The target is the small subunit of exodeoxyribonuclease 7, a bacterial enzyme that degrades single-stranded DNA. Its site is a mostly helical surface of leucines, alanines and a tryptophan, interspersed with glutamates.

Target sequence: MSQEPPARPDPATLSYEQARAELVDVVQRLEQGAATLEDSLALWERGEALAARCQEWLDGARDRLARVSPASGGATEAPAPAERDR

The starting binder is a nanobody of 116 residues: EVQLVESGGGQVETGGSLRLSCQASGSTIIDYSVAWFRQRPGKEREFVATIFWPGGTITYGSSVKGRFTISRDNAKSTVYLQMNSLKPEDTAVYYCYASRDIEESWGQGTQVTVSS

This is the structural model for those sequences.
């Protein structure tokens, strides 16, 4: 019960450097191909979570720079507007 | 729940090109991670290409890298797979797969047949 494939907790706990390094590894494994669809989806889902984690760090750094640097106005980056576009 | 619609499959000669499209019905896929998988005869579905959200990281399976290009057109809420230099080994049913948060969905698949 405690040993299910790590989906949420692992990427959320990683530093930017850790998440980026693992994303590269997951992407390389996905490119090489997995033996089963289940393995490919697990790699893909992990890559998605790692990419999101990396983006969270970058967004956070951007927001911190906006607070100390008047050159950035990051508030307009949110996609909320058109919101999901659709 | 998002409903995906694929189009663009068909029959083409070796060396030809096709462009597949994936759209969400009644919604948008602009903030979804999207992948293409394919199922060749007698094989399991295998990874072909993806464009992740957020960040837009793109990667390809090694057997298609350099020949296939995935792209996203936000204005049309469409993800494309441009397939160039097609080979008979690319013959397969191609599936679009999209995910956001806990939502995930497969399209119905579109057949691509490459004749020699």
């Amino acid at each position: 019960m405690s040993q299910e494939p790590p989906a949420r907790p692992d990427p959320a706990t990683l530093s930017y450097e850790q998440a980026r390094a693992e994303l590269v590894d997951v992407v390389q494994r996905l490119e090489q191909g997995a033996a089963t669809l289940e393995d490919s989806l697990a790699l893909w889902e992990r890559g998605e979570a790692l990419a999101a984690r990396c983006q969270e760090w970058l967004d956070g750094a951007r927001d911190r720079l906006a607070r100390v640097s008047p050159a950035s106005g990051g508030a307009t980056e949110a996609p909320a507007p058109a919101e999901r576009d659709r | 729940e998002v409903q995906l619609v694929e189009s663009g499959g068909g029959q083409v000669e070796t060396g030809g090109s096709l462009r597949l499209s994936c759209q969400a019905s009644g919604s948008t896929i602009i903030d979804y991670s999207v992948a293409w998988f394919r199922q060749r005869p007698g094989k399991e579905r295998e990874f072909v290409a993806t464009i992740f959200w957020p960040g837009g990281t793109i990667t390809y399976g090694s057997s298609v890298k350099g020949r296939f290009t995935i792209s996203r057109d936000n204005a049309k809420s469409t993800v494309y797979l441009q397939m160039n230099s097609l080979k008979p080994e690319d013959t397969a049913v191609y599936y679009c797969y999209a995910s956001r948060d806990i939502e995930e969905s497969w399209g119905q698949g579109t057949q691509v047949t490459v004749s020699s």

Numbering runs sequentially along each chain and follows no antibody scheme. Every structure and binding outcome here comes from computation, not measurement.

As far as binding the target goes, T50V/F52D is predicted to be highly detrimental. In the starting binder's CDR2, Thr50 hydrogen-bonds to target Trp44, while Phe52 lies across target Trp44, Gly47, Glu48 and Ala51. The variant has no reliable pose, perhaps because it loses a hydroxyl and a ring while bringing a negative charge toward Glu48.

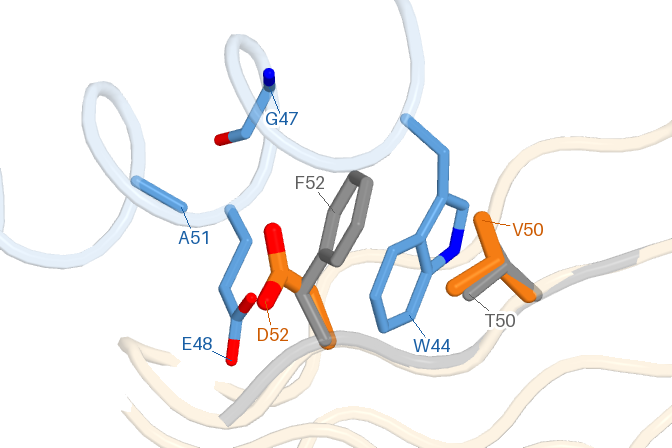
T50V/F52D is overlaid on the earlier pose near target Trp44 and Glu48, with old side chains in gray, new ones in orange and target residues in blue. Only one of the repeated predictions is pictured each time, with dashes for its possible hydrogen bonds; the text counts only contacts that most of the models share.

In the prediction, the T50L variant seems to bind far less strongly than the starting design. This edit alone leaves the binder without a convincing placement, suggesting that the spot beside target Trp44 suits a small hydrogen-bonding side chain better than a larger hydrophobic one.

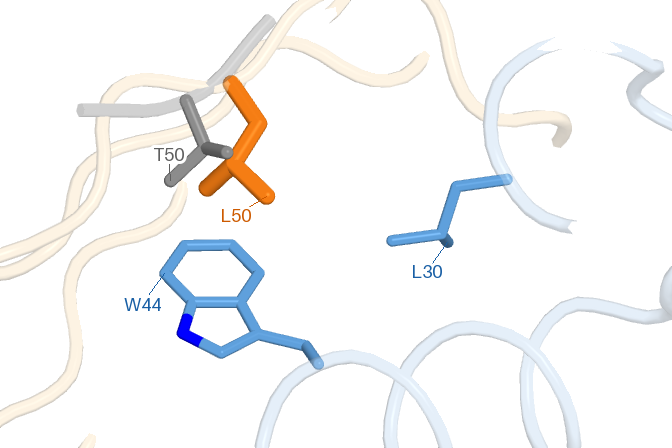
T50L is shown with target Leu30 and Trp44.

The binder with V34F/Y97H is expected to underperform the starting design by a wide margin. Binder Val34 only grazes target Trp44, whereas Tyr97 in CDR3 rests against target Leu41 and Trp44. No dependable pose emerges, and either the added bulk at 34 or the smaller ring at 97 could be responsible.

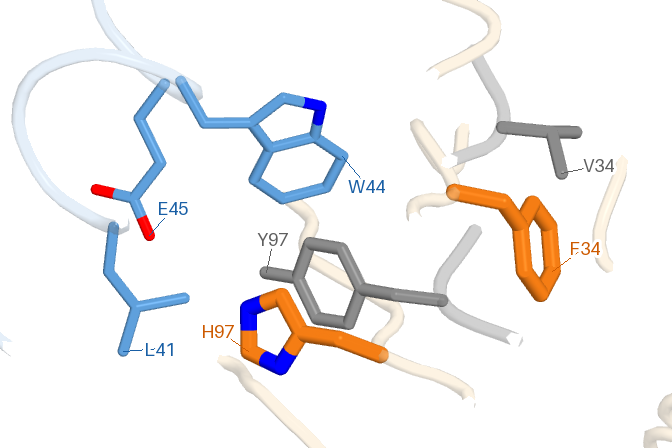
V34F/Y97H is shown with target Leu41, Trp44 and Glu45.

Owing to S33T/V34I/T57S/T59P, the modelled complex weakens. The first three edits change their own contacts little. Binder Pro59 meets target Val27, Leu30 and Glu31 but cannot make threonine's hydrogen bond to Glu31. Binder Phe52 also moves toward target Leu23, Val27 and Leu30, and binder Pro54 leaves target Ala52 and Gln55, so the new packing may not repay what is lost.

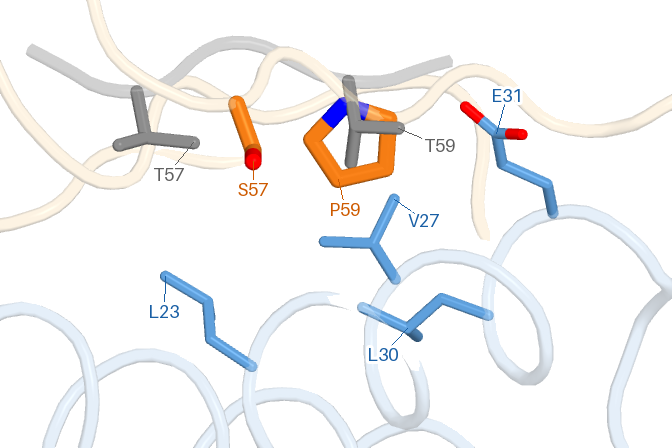
T57S and T59P appear with target Leu23, Val27, Leu30 and Glu31.

Following S27W/T28D/A35E/W53I, the complex shows severely impaired predicted binding. Of the four original binder residues, only Ala35 in CDR1 sits firmly against the target, at Trp44. Burying a charge there could explain why the variant cannot be placed reliably, though that edit is not tested alone.

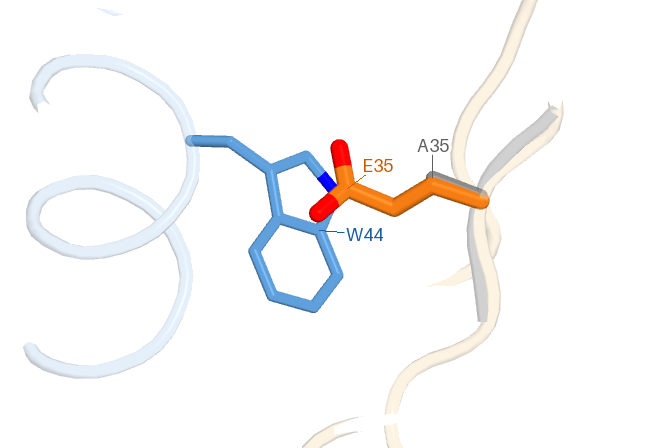
A35E is overlaid on the earlier pose beside target Trp44.

For target binding, T50V/F52L/Y97W/S99N is computed to be very harmful. All four original side chains touch target Trp44, and binder Ser99 also hydrogen-bonds to target Glu48. The new pose is uncertain, plausibly because so much of the tryptophan's surroundings changes at once.

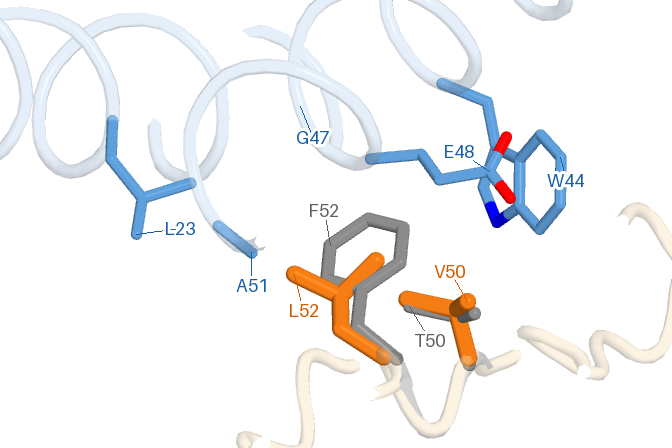
T50V and F52L are overlaid on the earlier pose near target Trp44, Glu48 and Ala51.

The T50P variant appears in the model to bind less strongly than the starting design. Proline still touches target Trp44 but cannot hydrogen-bond to it as threonine does. The pose shifts: binder Ser99 picks up a bond to Trp44, while binder Thr59 loses target Val27 and Glu31. Thr50 may therefore help align the whole binder.

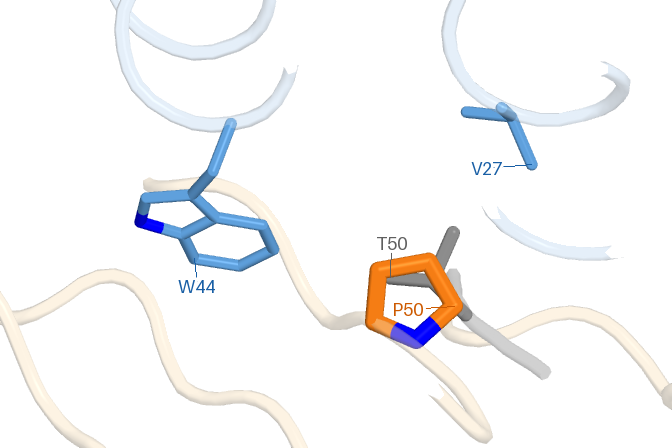
T50P is shown with target Val27 and Trp44.

The binder with W53A/P54K is predicted to outbind the starting design, and it becomes the best design so far. In CDR2, Ala53 gives up the tryptophan's faint contact with target Glu48, and Lys54 lies against target Ala52 and Gln55 as proline did. Binder Ser99 loses its bond to Glu48. These contacts do not explain the gain, though a positive charge may suit this acidic surface.

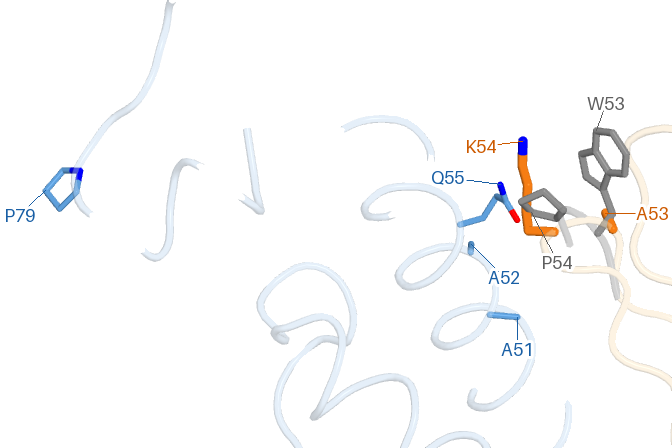
W53A/P54K is shown with target Ala51, Ala52 and Gln55.

With T50I/F52S/Y97Q/S99Q added to that design, the computed complex weakens sharply. No trustworthy pose remains. All four positions bordered target Trp44, and trading two aromatic rings for polar side chains probably strips away much of its cover.

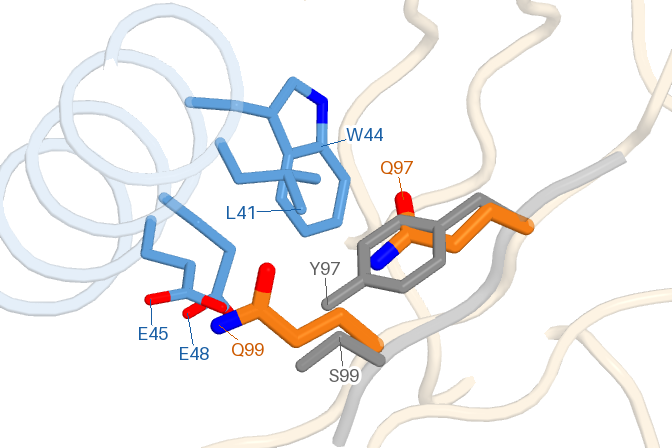
Y97Q and S99Q are overlaid on the earlier pose near target Leu41, Trp44, Glu45 and Glu48.

After S33K/V34I/F52Y/E104Y, predicted binding is greatly impaired. Binder Lys33 replaces serine's hydrogen bond to target Glu48 with salt bridges to Glu45 and Glu48. Binder Tyr52 keeps the phenylalanine's contacts, and Tyr104 makes no lasting contact. However, binder Lys54 loses target Ala52, and binder Thr59 loses its bond to target Glu31. New salt bridges evidently do not guarantee a better design.

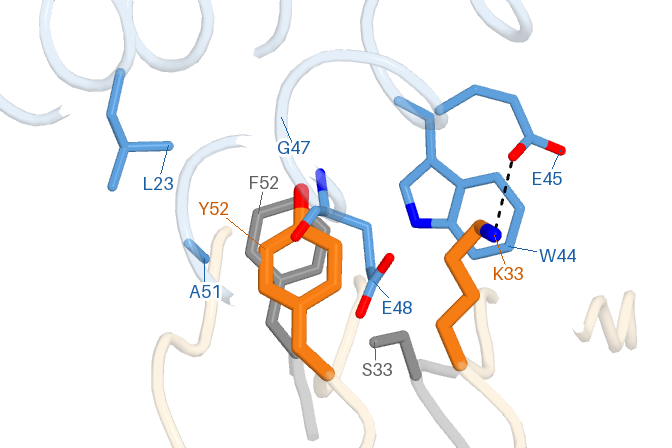
S33K and F52Y appear with target Trp44, Glu45, Glu48 and Ala51.

In terms of predicted binding, S33N/F52Y is strongly detrimental. Binder Tyr52 adds a hydrogen bond to the backbone of target Trp44, but the bonds from binder positions 33 and 59 to target Glu48 and Glu31, respectively, disappear. Both Tyr52 variants lose the Glu31 bond, hinting that the extra hydroxyl disturbs the fit, although both also change Ser33.

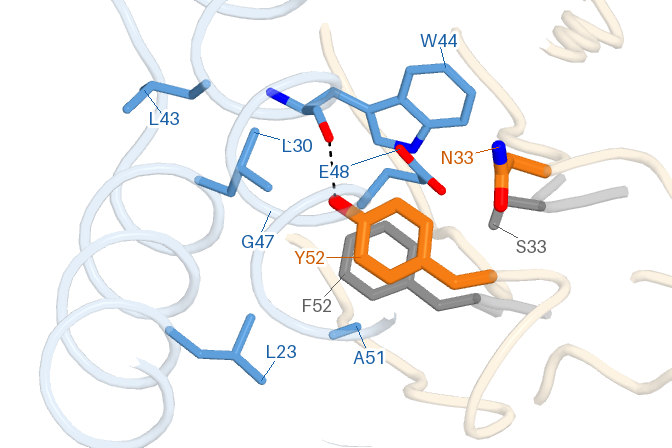
S33N/F52Y is shown with target Trp44, Gly47, Glu48 and Ala51.

It seems from the model that the T28P/E104K variant binds about as strongly as the best design so far, and it is not kept. Binder position 28 stays clear of the target. In CDR3, Lys104 turns a like-charge pairing with target Glu45 into a salt bridge, whose value may be limited by competition with water.

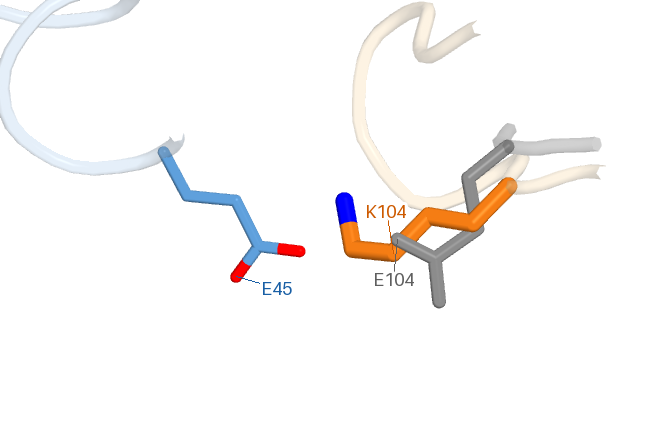
E104K is shown with target Glu45.

The binder with I102T matches the best design so far in computed binding and is not carried forward. Neither side chain at this CDR3 position makes a lasting target contact, which fits the neutral result.

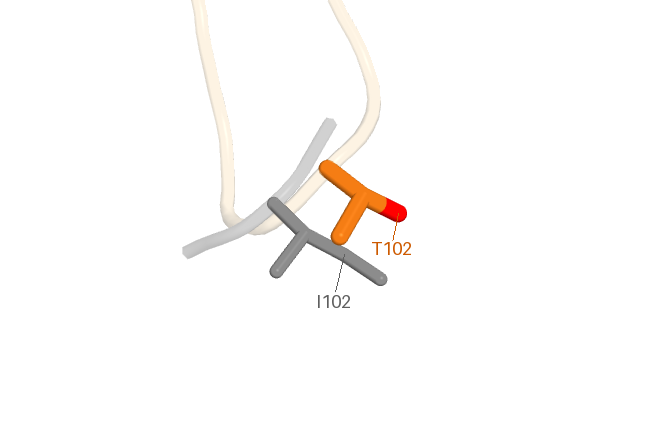
I102T is shown with no target residue near enough to draw.

Owing to S99G, the predicted complex strengthens, and the edit joins W53A/P54K. Binder Ser99 lay against target Trp44, which glycine hardly reaches. The contacts do not account for the gain; extra room for the tryptophan or a more accommodating CDR3 backbone might.

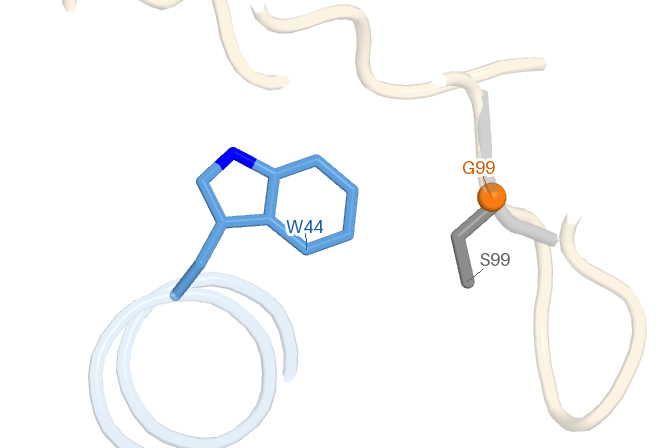
S99G is shown with target Trp44.

Following F52V/G99R, the complex shows much poorer modelled binding. Valine removes the ring that spanned target Trp44, Gly47, Glu48 and Ala51, while arginine adds bulk where glycine just brushed Trp44. Either could explain the lack of a settled pose.

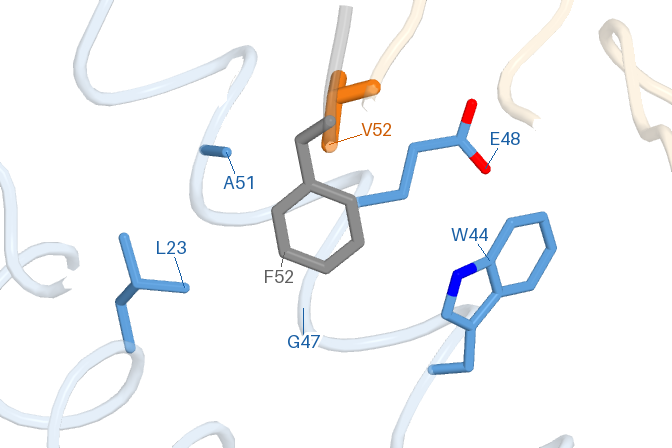
F52V is shown with target Trp44, Gly47, Glu48 and Ala51.

As far as predicted binding goes, K54S/G55P is detrimental. Binder Pro55 gains packing against target Ala51 and Gln55, but the short Ser54 only skims target Ala52 and Gln55, where lysine sat closely. Lost reach, lost charge or a stiffer CDR2 turn may outweigh the new contact.

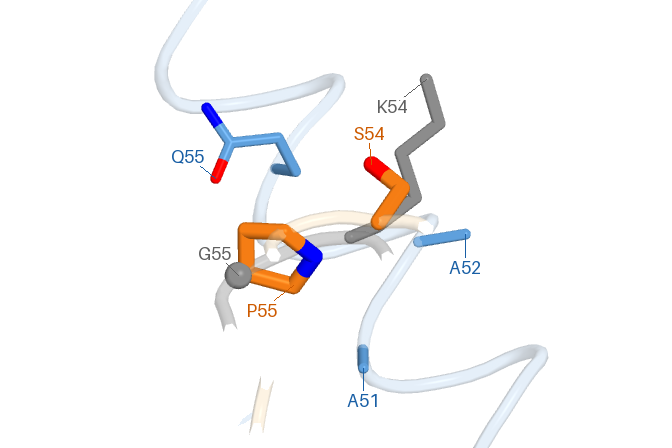
K54S/G55P is shown with target Ala51, Ala52 and Gln55.

The S33V/Y97V variant is expected to bind much less strongly than the best design so far. Binder Val33 keeps serine's packing. Val97 still touches target Trp44 but loses tyrosine's contact with target Leu41 and its hydrogen bond to Glu45, suggesting that valine is too short. Binder Thr59 again loses its bond to target Glu31.

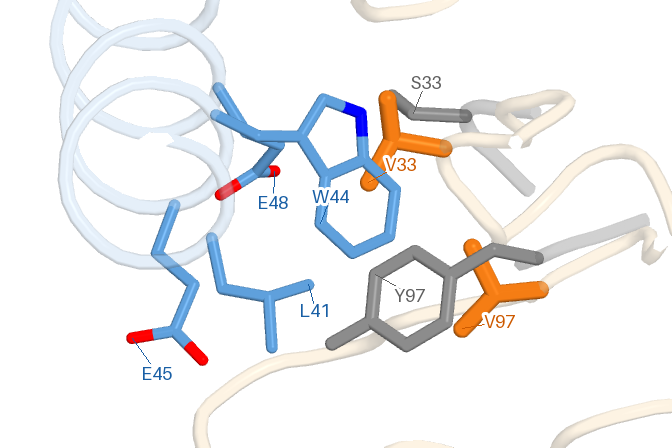
S33V/Y97V is shown with target Leu41, Trp44, Glu45 and Glu48.

The binder with F52A/A98P falls far behind the best design so far in predicted binding. Binder Ala52 keeps none of the ring's contacts, while position 98 remains marginal. Binder Lys54 also loses target Ala52, and binder Thr59 loses target Val27 and Glu31. The missing ring is a likely cause, though proline may also distort CDR3.

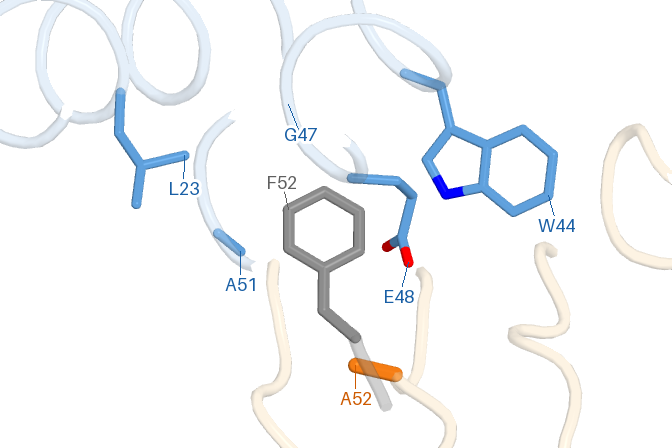
F52A is shown with target Trp44, Gly47, Glu48 and Ala51.

With V34P/G55L/D101G/E104K, the modelled complex strengthens, and all four edits are kept. Where binder Gly55 only grazed target Gln55, leucine settles against target Ala51, Cys54 and Gln55 and bonds to Gln55 through its backbone. Binder Gly101 makes a backbone hydrogen bond to target Glu48, where aspartate had no stable contact, and binder Lys104 pairs with target Glu45. Binder positions 34 and 35 ease away from target Trp44. Wider packing and less negative charge plausibly help, but no edit can take sole credit, and E104K was neutral alongside T28P.

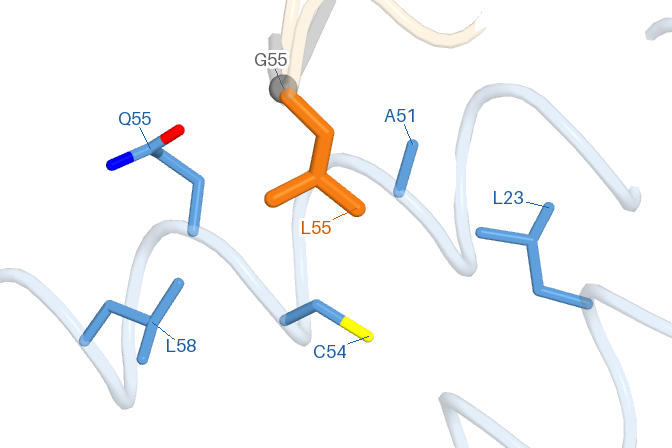
G55L is shown with target Ala51, Cys54, Gln55 and Leu58.

The best design overall carries V34P/W53A/P54K/G55L/S99G/D101G/E104K. It is predicted to bind far better than the start, with a confidently modelled interface.

Final sequence: EVQLVESGGGQVETGGSLRLSCQASGSTIIDYSPAWFRQRPGKEREFVATIFAKLGTITYGSSVKGRFTISRDNAKSTVYLQMNSLKPEDTAVYYCYAGRGIEKSWGQGTQVTVSS

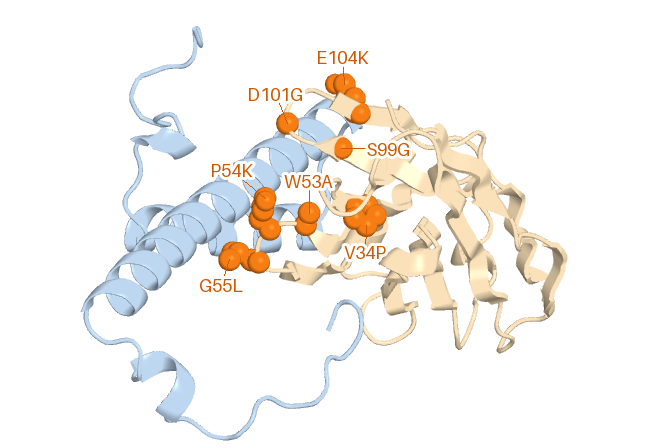
The whole final complex has the target in pale blue, the binder in pale orange and side chains that differ from the start as orange spheres.

The predictions favor a binder that surrounds target Trp44 with a small hydrogen-bonding Thr50, the rings of Phe52 and Tyr97, and a small Ser33, with glycine at 99. The binder's framework residues Phe37, Phe47 and Trp106, never varied here, cover target Leu30, Leu37 and Leu41. Binder Thr59, Ser62 and Lys65 hold target Glu31, and every variant seen to lose the Thr59 bond fares worse.

Around that core, the favored binder has a long Lys54 and a hydrophobic Leu55 along the target helix from Ala51 to Gln55, plus a less acidic CDR3 facing target Glu45 and Glu48, although these features arrive in combined edits. The predictions argue against replacing binder Thr50 and, on the evidence of grouped edits, against altering Phe52, Tyr97 or Ser33, putting a charge at 35, or adding bulk at 99.